The target is a flagellar protein from Parvularcula, or possibly a single domain of it. Its site is a helical surface that mixes nonpolar and charged side chains.

Target sequence: MGLRLRLRPNERIIVNGCVLTNGDRRNTITVSSFGQVLRGKYVLQPEDAKTPIRRLYFTIQMLLISGCDDKMLRHASKLGAFVFTHMEDDDERADLLQAMDMVHLRDFYKALVKLHPLLELGQEAEEATEVPSELEAENQAFHAAVQERMTSKSMERAHG

Starting minibinder, 86 residues: QEEEEEIIKEIIKIFKKFLKKLLKLLKRTSLSKEAVRAFRLLLRYLDIVEEDGDDDDFEEFFKYYIKFVEYIFKQYFKRRRKRRRR

The two are predicted to dock like this:
């Protein structure tokens, strides 16, 4: 019968790389065939991407949504290296490295699934770790570009 | 100043070739999957620094390099200890 999803008002989910935004009301949808679904807290909002590892997660989420872009891949690799050097737990580091291999293989969905448990661990220590201002500027520019792209997405589809 | 930057880029190219050879050899010696993954991320970062890097990126690379090497060595000694136990 498929996977039934009860969506909250304005909830965003990602289905096979496509962002679906629910309307102002609770709705139910059924994913009738096989698909890769990210929902709820697995879909990170821009305002929640404050720590280095959450910024990495958000970058990979955008790679999944907007398609593979060399600049985004390079940014993800830089940020991945930064996160790695500031981690203390070797098991968490192993998971991060595995996720970065998945990014390199362009399996962004799998990378996000691998990274998600890490977003809750070491949150306070990650917040205290200051991201170099250059990486912060790149993040902000990237987020702004993505938001502009999402705002004009219907016009780009029609232009085709 | 431009001559200094060219020398640094040449050193990075030589270092990159060395790391790639080392990775190849380490794969053959049963280096842990974790160590190999760390090497791969380091090499990907080095590719970026070689192509697009400025002086600040070169400095950050060497900071990252030290942390990666520490992790790789830790995984190597962890694996040797497990093997010797049996």

All structures and binding changes here are computed predictions, not measurements. Each variant is made from the template, the best design so far, and compared with it. The first template is the starting design, which faces the target with its second and third helices.

Leu41Phe, Phe68Lys and Gln75Met together lower predicted affinity sharply. In the template, binder Leu41 rests on target Leu97 and Met100, binder Phe68 covers target Ala81, Phe84 and Thr85, and binder Gln75 grazes target Asp90. The variant cannot be placed reliably. A lysine on a largely nonpolar patch is a plausible cause, but the edits cannot be judged separately.

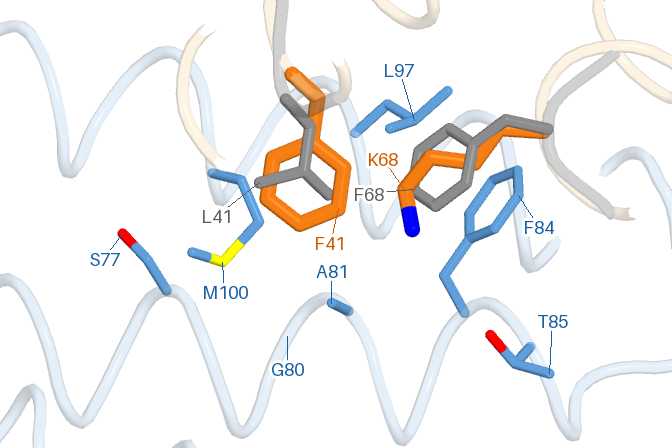
Leu41Phe and Phe68Lys are shown near target Ala81, Phe84, Leu97 and Met100, with old side chains gray, new ones orange and target residues blue. The close-ups each come from a single predicted structure, whose polar contacts are dashed; the text counts only contacts that most of the models share.

With Arg37Leu, Ala38Gly and Glu60Phe, predicted affinity rises. Binder Leu37 gives up the arginine's salt bridge to target Asp101 but still touches that residue, and Gly38 retains little of the alanine's contact with target Leu97. On the binder's third helix, Glu60 only brushed the target, whereas Phe60 lies across target Ala81, Phe82, Thr85 and His86. The newly buried surface probably outweighs the lost charge pairing. This variant becomes the template.

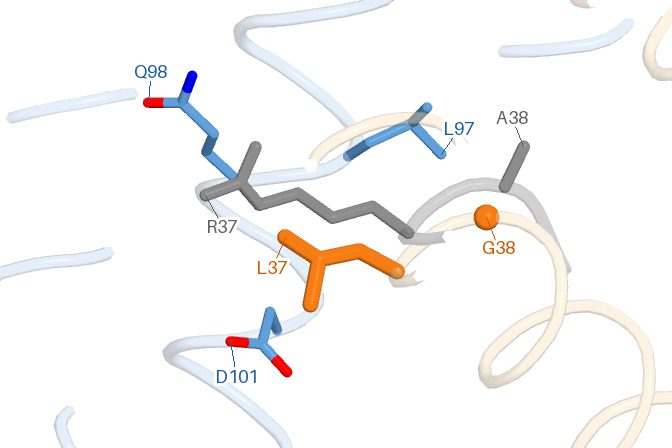
Arg37Leu and Ala38Gly appear beside target Leu97, Gln98 and Asp101.

Arg44Gln, Phe60Val and Phe68Val are expected to hurt greatly. Binder Gln44 gains a hydrogen bond to target His104, and Val68 still touches target Phe84, but Val60 loses the whole patch that the ring covered. Valine is nonpolar too, so the likely problem is reach.

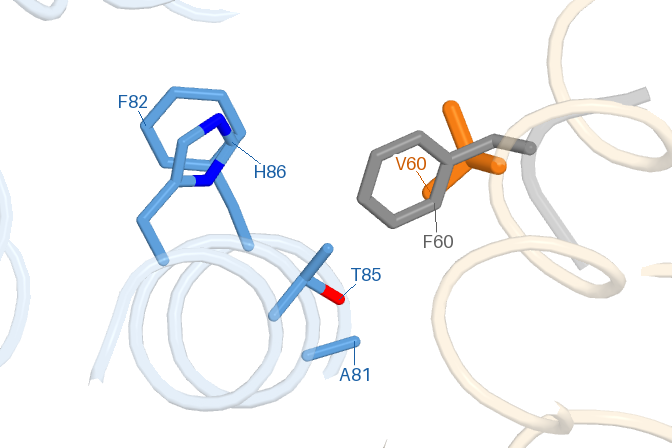
Phe60Val is shown with target Ala81, Phe82, Thr85 and His86.

Predicted affinity falls steeply with Leu41Arg and Asp57Tyr. Binder Leu41 sat against target Leu97, Met100 and His104, while binder Asp57 paired with target Lys78. No dependable complex emerges. Burying arginine costs it favorable contacts with water, and tyrosine cannot keep a salt bridge, so either edit could contribute.

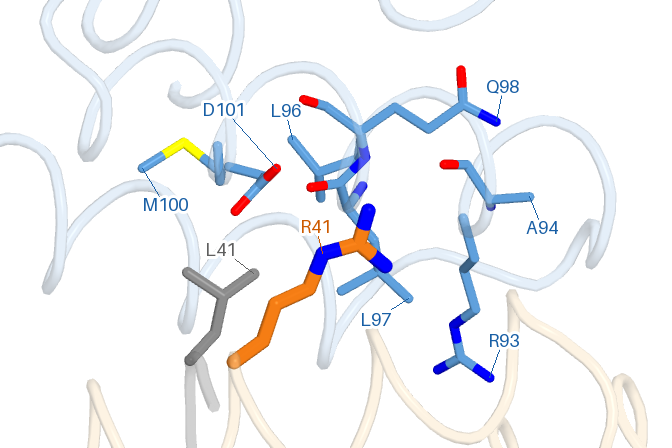
Leu41Arg is laid onto the template's pose, near target Leu97, Met100 and Asp101.

Arg44Ile and Glu51Ile leave predicted affinity about unchanged. Binder Ile44 meets target His104, as the arginine did. Ile51 loses the salt bridge to target Arg74, while binder Ile48 picks up contact with target Lys78. The bridge may be dispensable, or its loss may be offset. The template stays as it is.

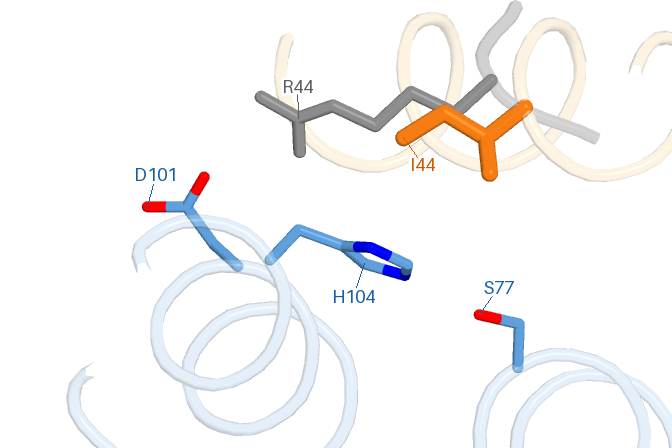
Arg44Ile appears with target Ser77, Asp101 and His104.

Pairing Leu41Phe with Arg44Ile is expected to help. On the binder's second helix, Phe41 keeps the leucine's contacts with target Leu97, Met100 and His104 and extends to target Gly80 and Ala81. Such small residues leave room for a ring to approach the backbone. Binder Ile44 stays on target His104, and binder Arg40 regains a salt bridge to target Asp101. Since Arg44Ile was part of the preceding neutral variant, the ring is the likelier source of the gain, which also suggests that the first variant suffered from its other edits. Both edits enter the template.

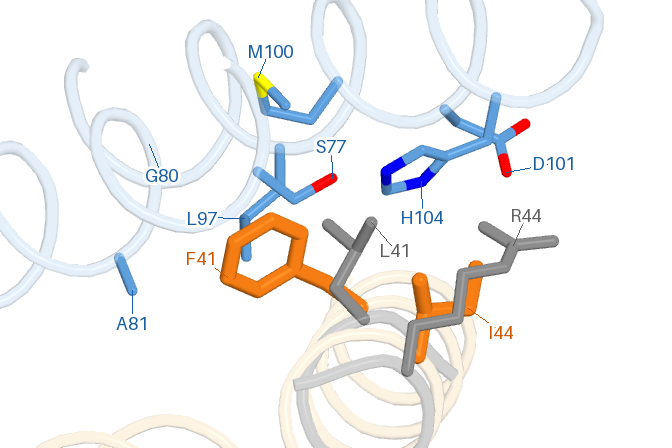
Leu41Phe and Arg44Ile are shown among target Gly80, Ala81, Leu97, Met100 and His104.

Glu34Gln, Phe68Trp and Lys74Ala bring a large fall in predicted affinity. Binder Gln34 settles against target Ala94, and Trp68 keeps the phenylalanine's partners. Ala74, however, loses the salt bridge to target Asp90, and binder Lys67 loses its hydrogen bond to the backbone of target Thr85. These polar losses may explain the fall, perhaps with crowding from the larger ring.

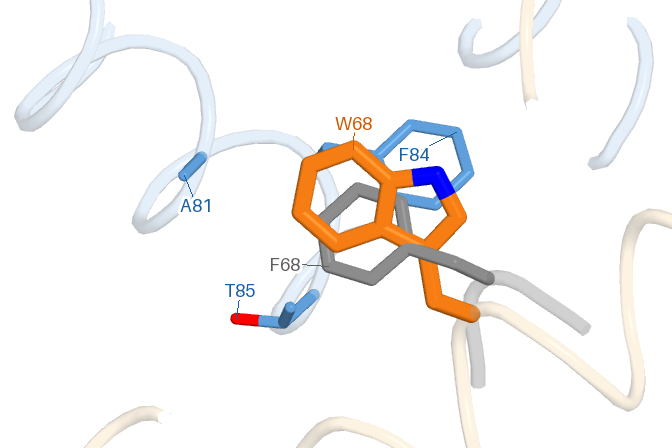
Phe68Trp is drawn with target Ala81, Phe84 and Thr85.

The combination of Gly38Leu, Phe41Leu and Tyr45Leu is expected to hurt badly. The binder shifts: its Leu38 reaches target Phe84 and Leu97, while its Leu41 leaves target Leu97, Met100 and His104. Binder Leu45 keeps the tyrosine's contacts with target Lys78 and Ala81. Adding bulk at one position while removing it a turn away may reseat the helix unfavorably.

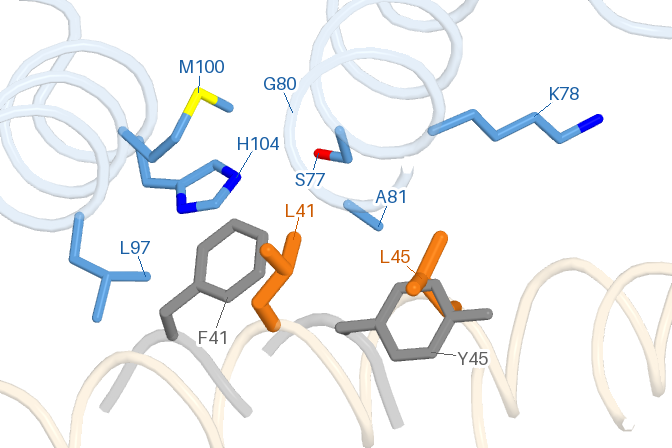
Phe41Leu and Tyr45Leu appear near target Lys78, Ala81, Leu97 and Met100.

With Leu37Phe, Phe41Met and Phe68Met, predicted affinity drops far below the template's. Binder Leu37 lay against target Gln98 and Asp101, and both replaced rings met target Ala81. The new arrangement is too uncertain to read contacts from, though flexible methionines may substitute poorly for flat, rigid rings.

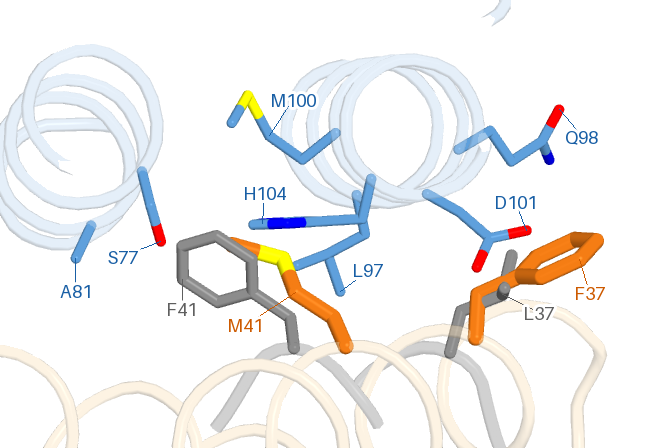
Phe41Met and Leu37Phe are shown with target Ala81, Gln98, Met100 and Asp101.

Glu51Arg and Phe68Tyr cut predicted affinity heavily. Binder Arg51 puts a positive charge beside target Arg74, replacing attraction with repulsion. Tyr68 holds on to target Phe84 but loses target Ala81 and Thr85. Because a neutral residue at binder position 51 was tolerated earlier, the repulsion or the added hydroxyl is a likelier cause than the missing bridge alone.

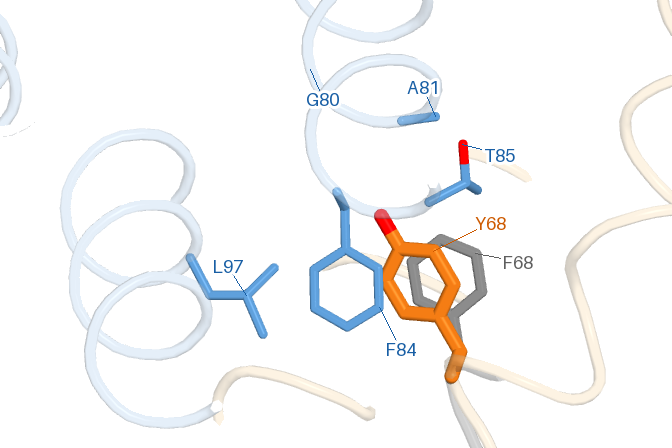
Phe68Tyr appears beside target Ala81, Phe84 and Thr85.

Predicted affinity falls with Phe41Leu, Arg81Ala and Arg83Lys. Binder positions 81 and 83 lie in a loop with no lasting target contact before or after, so this variant nearly isolates position 41. The leucine keeps target Leu97 and Met100 but misses target Gly80, Ala81 and His104, supporting the idea that the ring's wider span matters.

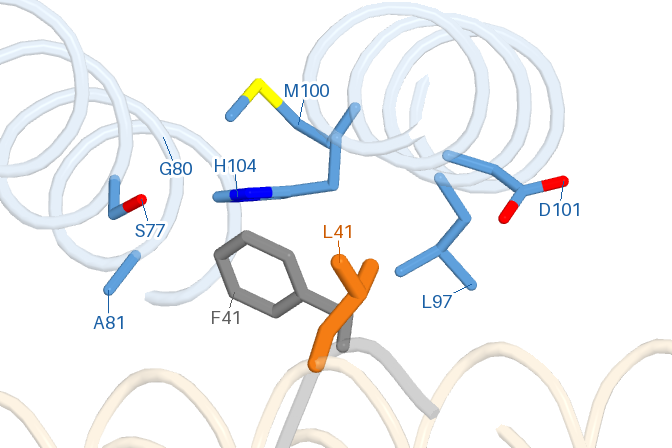
Phe41Leu is drawn among target Gly80, Ala81, Leu97, Met100 and His104.

Leu37Arg, Glu51Trp and Tyr71Asp are expected to hurt severely. Binder Tyr71 had lain against target Phe84, Asp90, Arg93 and Leu97, and the variant has no trustworthy placement. Aspartate would remove that broad contact and bring a negative charge near target Asp90. The other edits restore a starting arginine and remove a bridge to target Arg74, and their share is unknown.

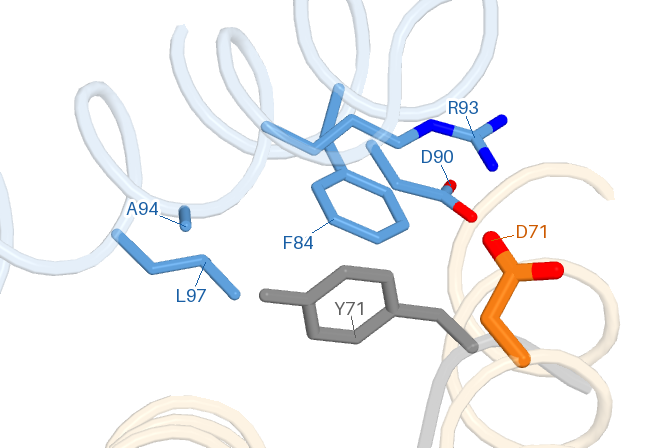
Tyr71Asp is laid onto the template's pose, beside target Phe84, Asp90, Arg93 and Leu97.

After Ile44Leu, Asp52Ile and Phe60Asp, predicted affinity is far lower. Binder Leu44 still meets target His104, and Ile52 touches target Arg74 without the former salt bridge. Asp60 abandons target Ala81, Phe82 and Thr85. As with valine, a short side chain seems unable to cover this patch, and a charged one probably favors water.

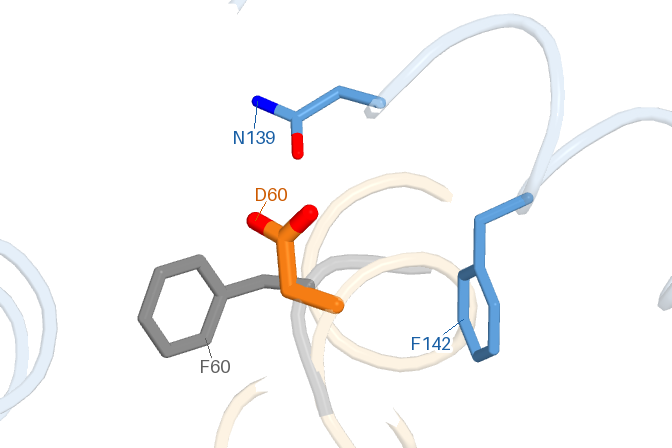
Phe60Asp is shown with the old binder laid onto the new pose, near target Asn139 and Phe142.

Phe41Gln, Phe68Trp and Tyr71Lys send predicted affinity sharply down. The original rings together covered a surface including target Ala81, Phe84, Leu97 and Met100. The variant's position cannot be resolved, but polar replacements for two of those rings would be expected to suit this surface poorly.

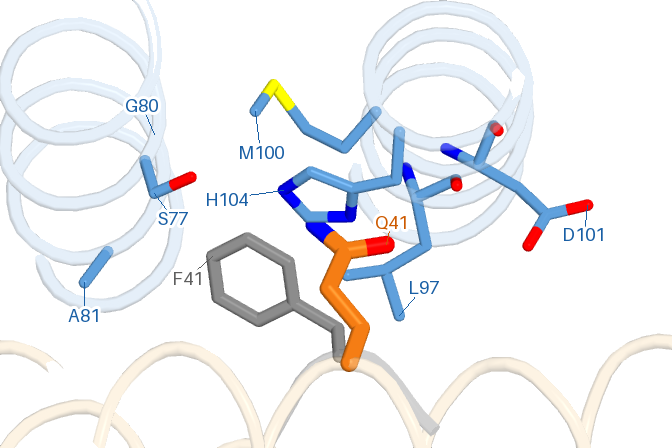
Phe41Gln is laid onto the template's pose, among target Ala81, Leu97, Met100 and His104.

Tyr45Glu, Glu51Asp and Phe60Leu are expected to hurt a great deal. Binder Glu45 trades target Lys78 for Ser77, forming no salt bridge, and the shorter Asp51 hardly reaches target Arg74. Leu60 keeps target Ala81 and Phe82 but exchanges target Thr85 for Lys78, while binder Phe41 loses target Leu97. Preserving charge or nonpolar character may not suffice when length and shape change.

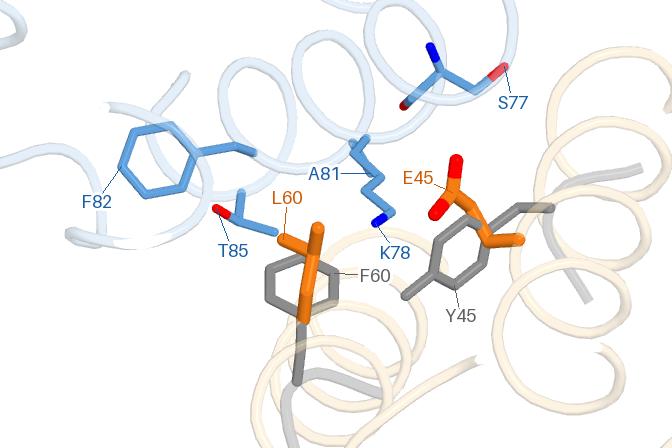
Phe60Leu and Tyr45Glu appear with target Ser77, Lys78, Ala81, Phe82 and Thr85.

The best design overall carries Arg37Leu, Ala38Gly, Leu41Phe, Arg44Ile and Glu60Phe. Its predicted affinity is far above that of the starting design, and its interface is modelled with confidence.

Final sequence: QEEEEEIIKEIIKIFKKFLKKLLKLLKRTSLSKEAVLGFRFLLIYLDIVEEDGDDDDFEFFFKYYIKFVEYIFKQYFKRRRKRRRR

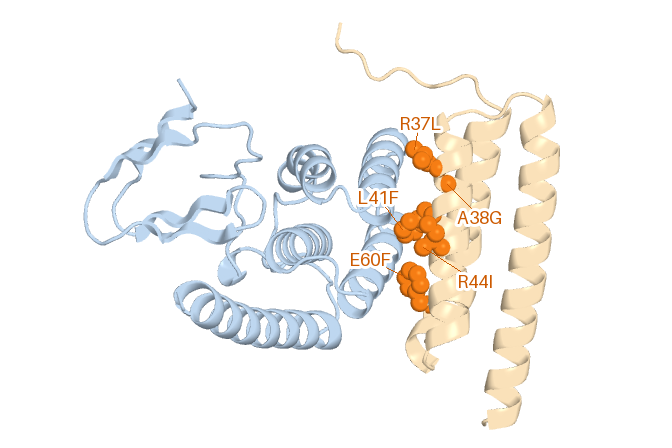
The whole final complex shows the target in pale blue and the binder in pale orange, with side chains that differ from the start as orange spheres.

Against this target, the predictions favor an aromatic core presented by two helices. Binder Phe41, the best-supported choice, spans target Gly80, Ala81, Leu97, Met100 and His104. Binder Phe60, Phe68 and Tyr71 cover the adjoining surface around target Phe82, Phe84 and Thr85, though their evidence comes from combined edits. At the edge, leucine and isoleucine suit binder positions 37 and 44.

Around that core, the favored design pairs opposite charges: binder Glu51, Asp52 and Asp57 face target Arg74 and Lys78, while binder Arg40 and Lys74 face target Asp101 and Asp90. Not every bridge appears essential. The predictions disfavor variants that shorten the core rings or replace them with charged residues, enlarge binder Phe68, or place a positive charge beside target Arg74.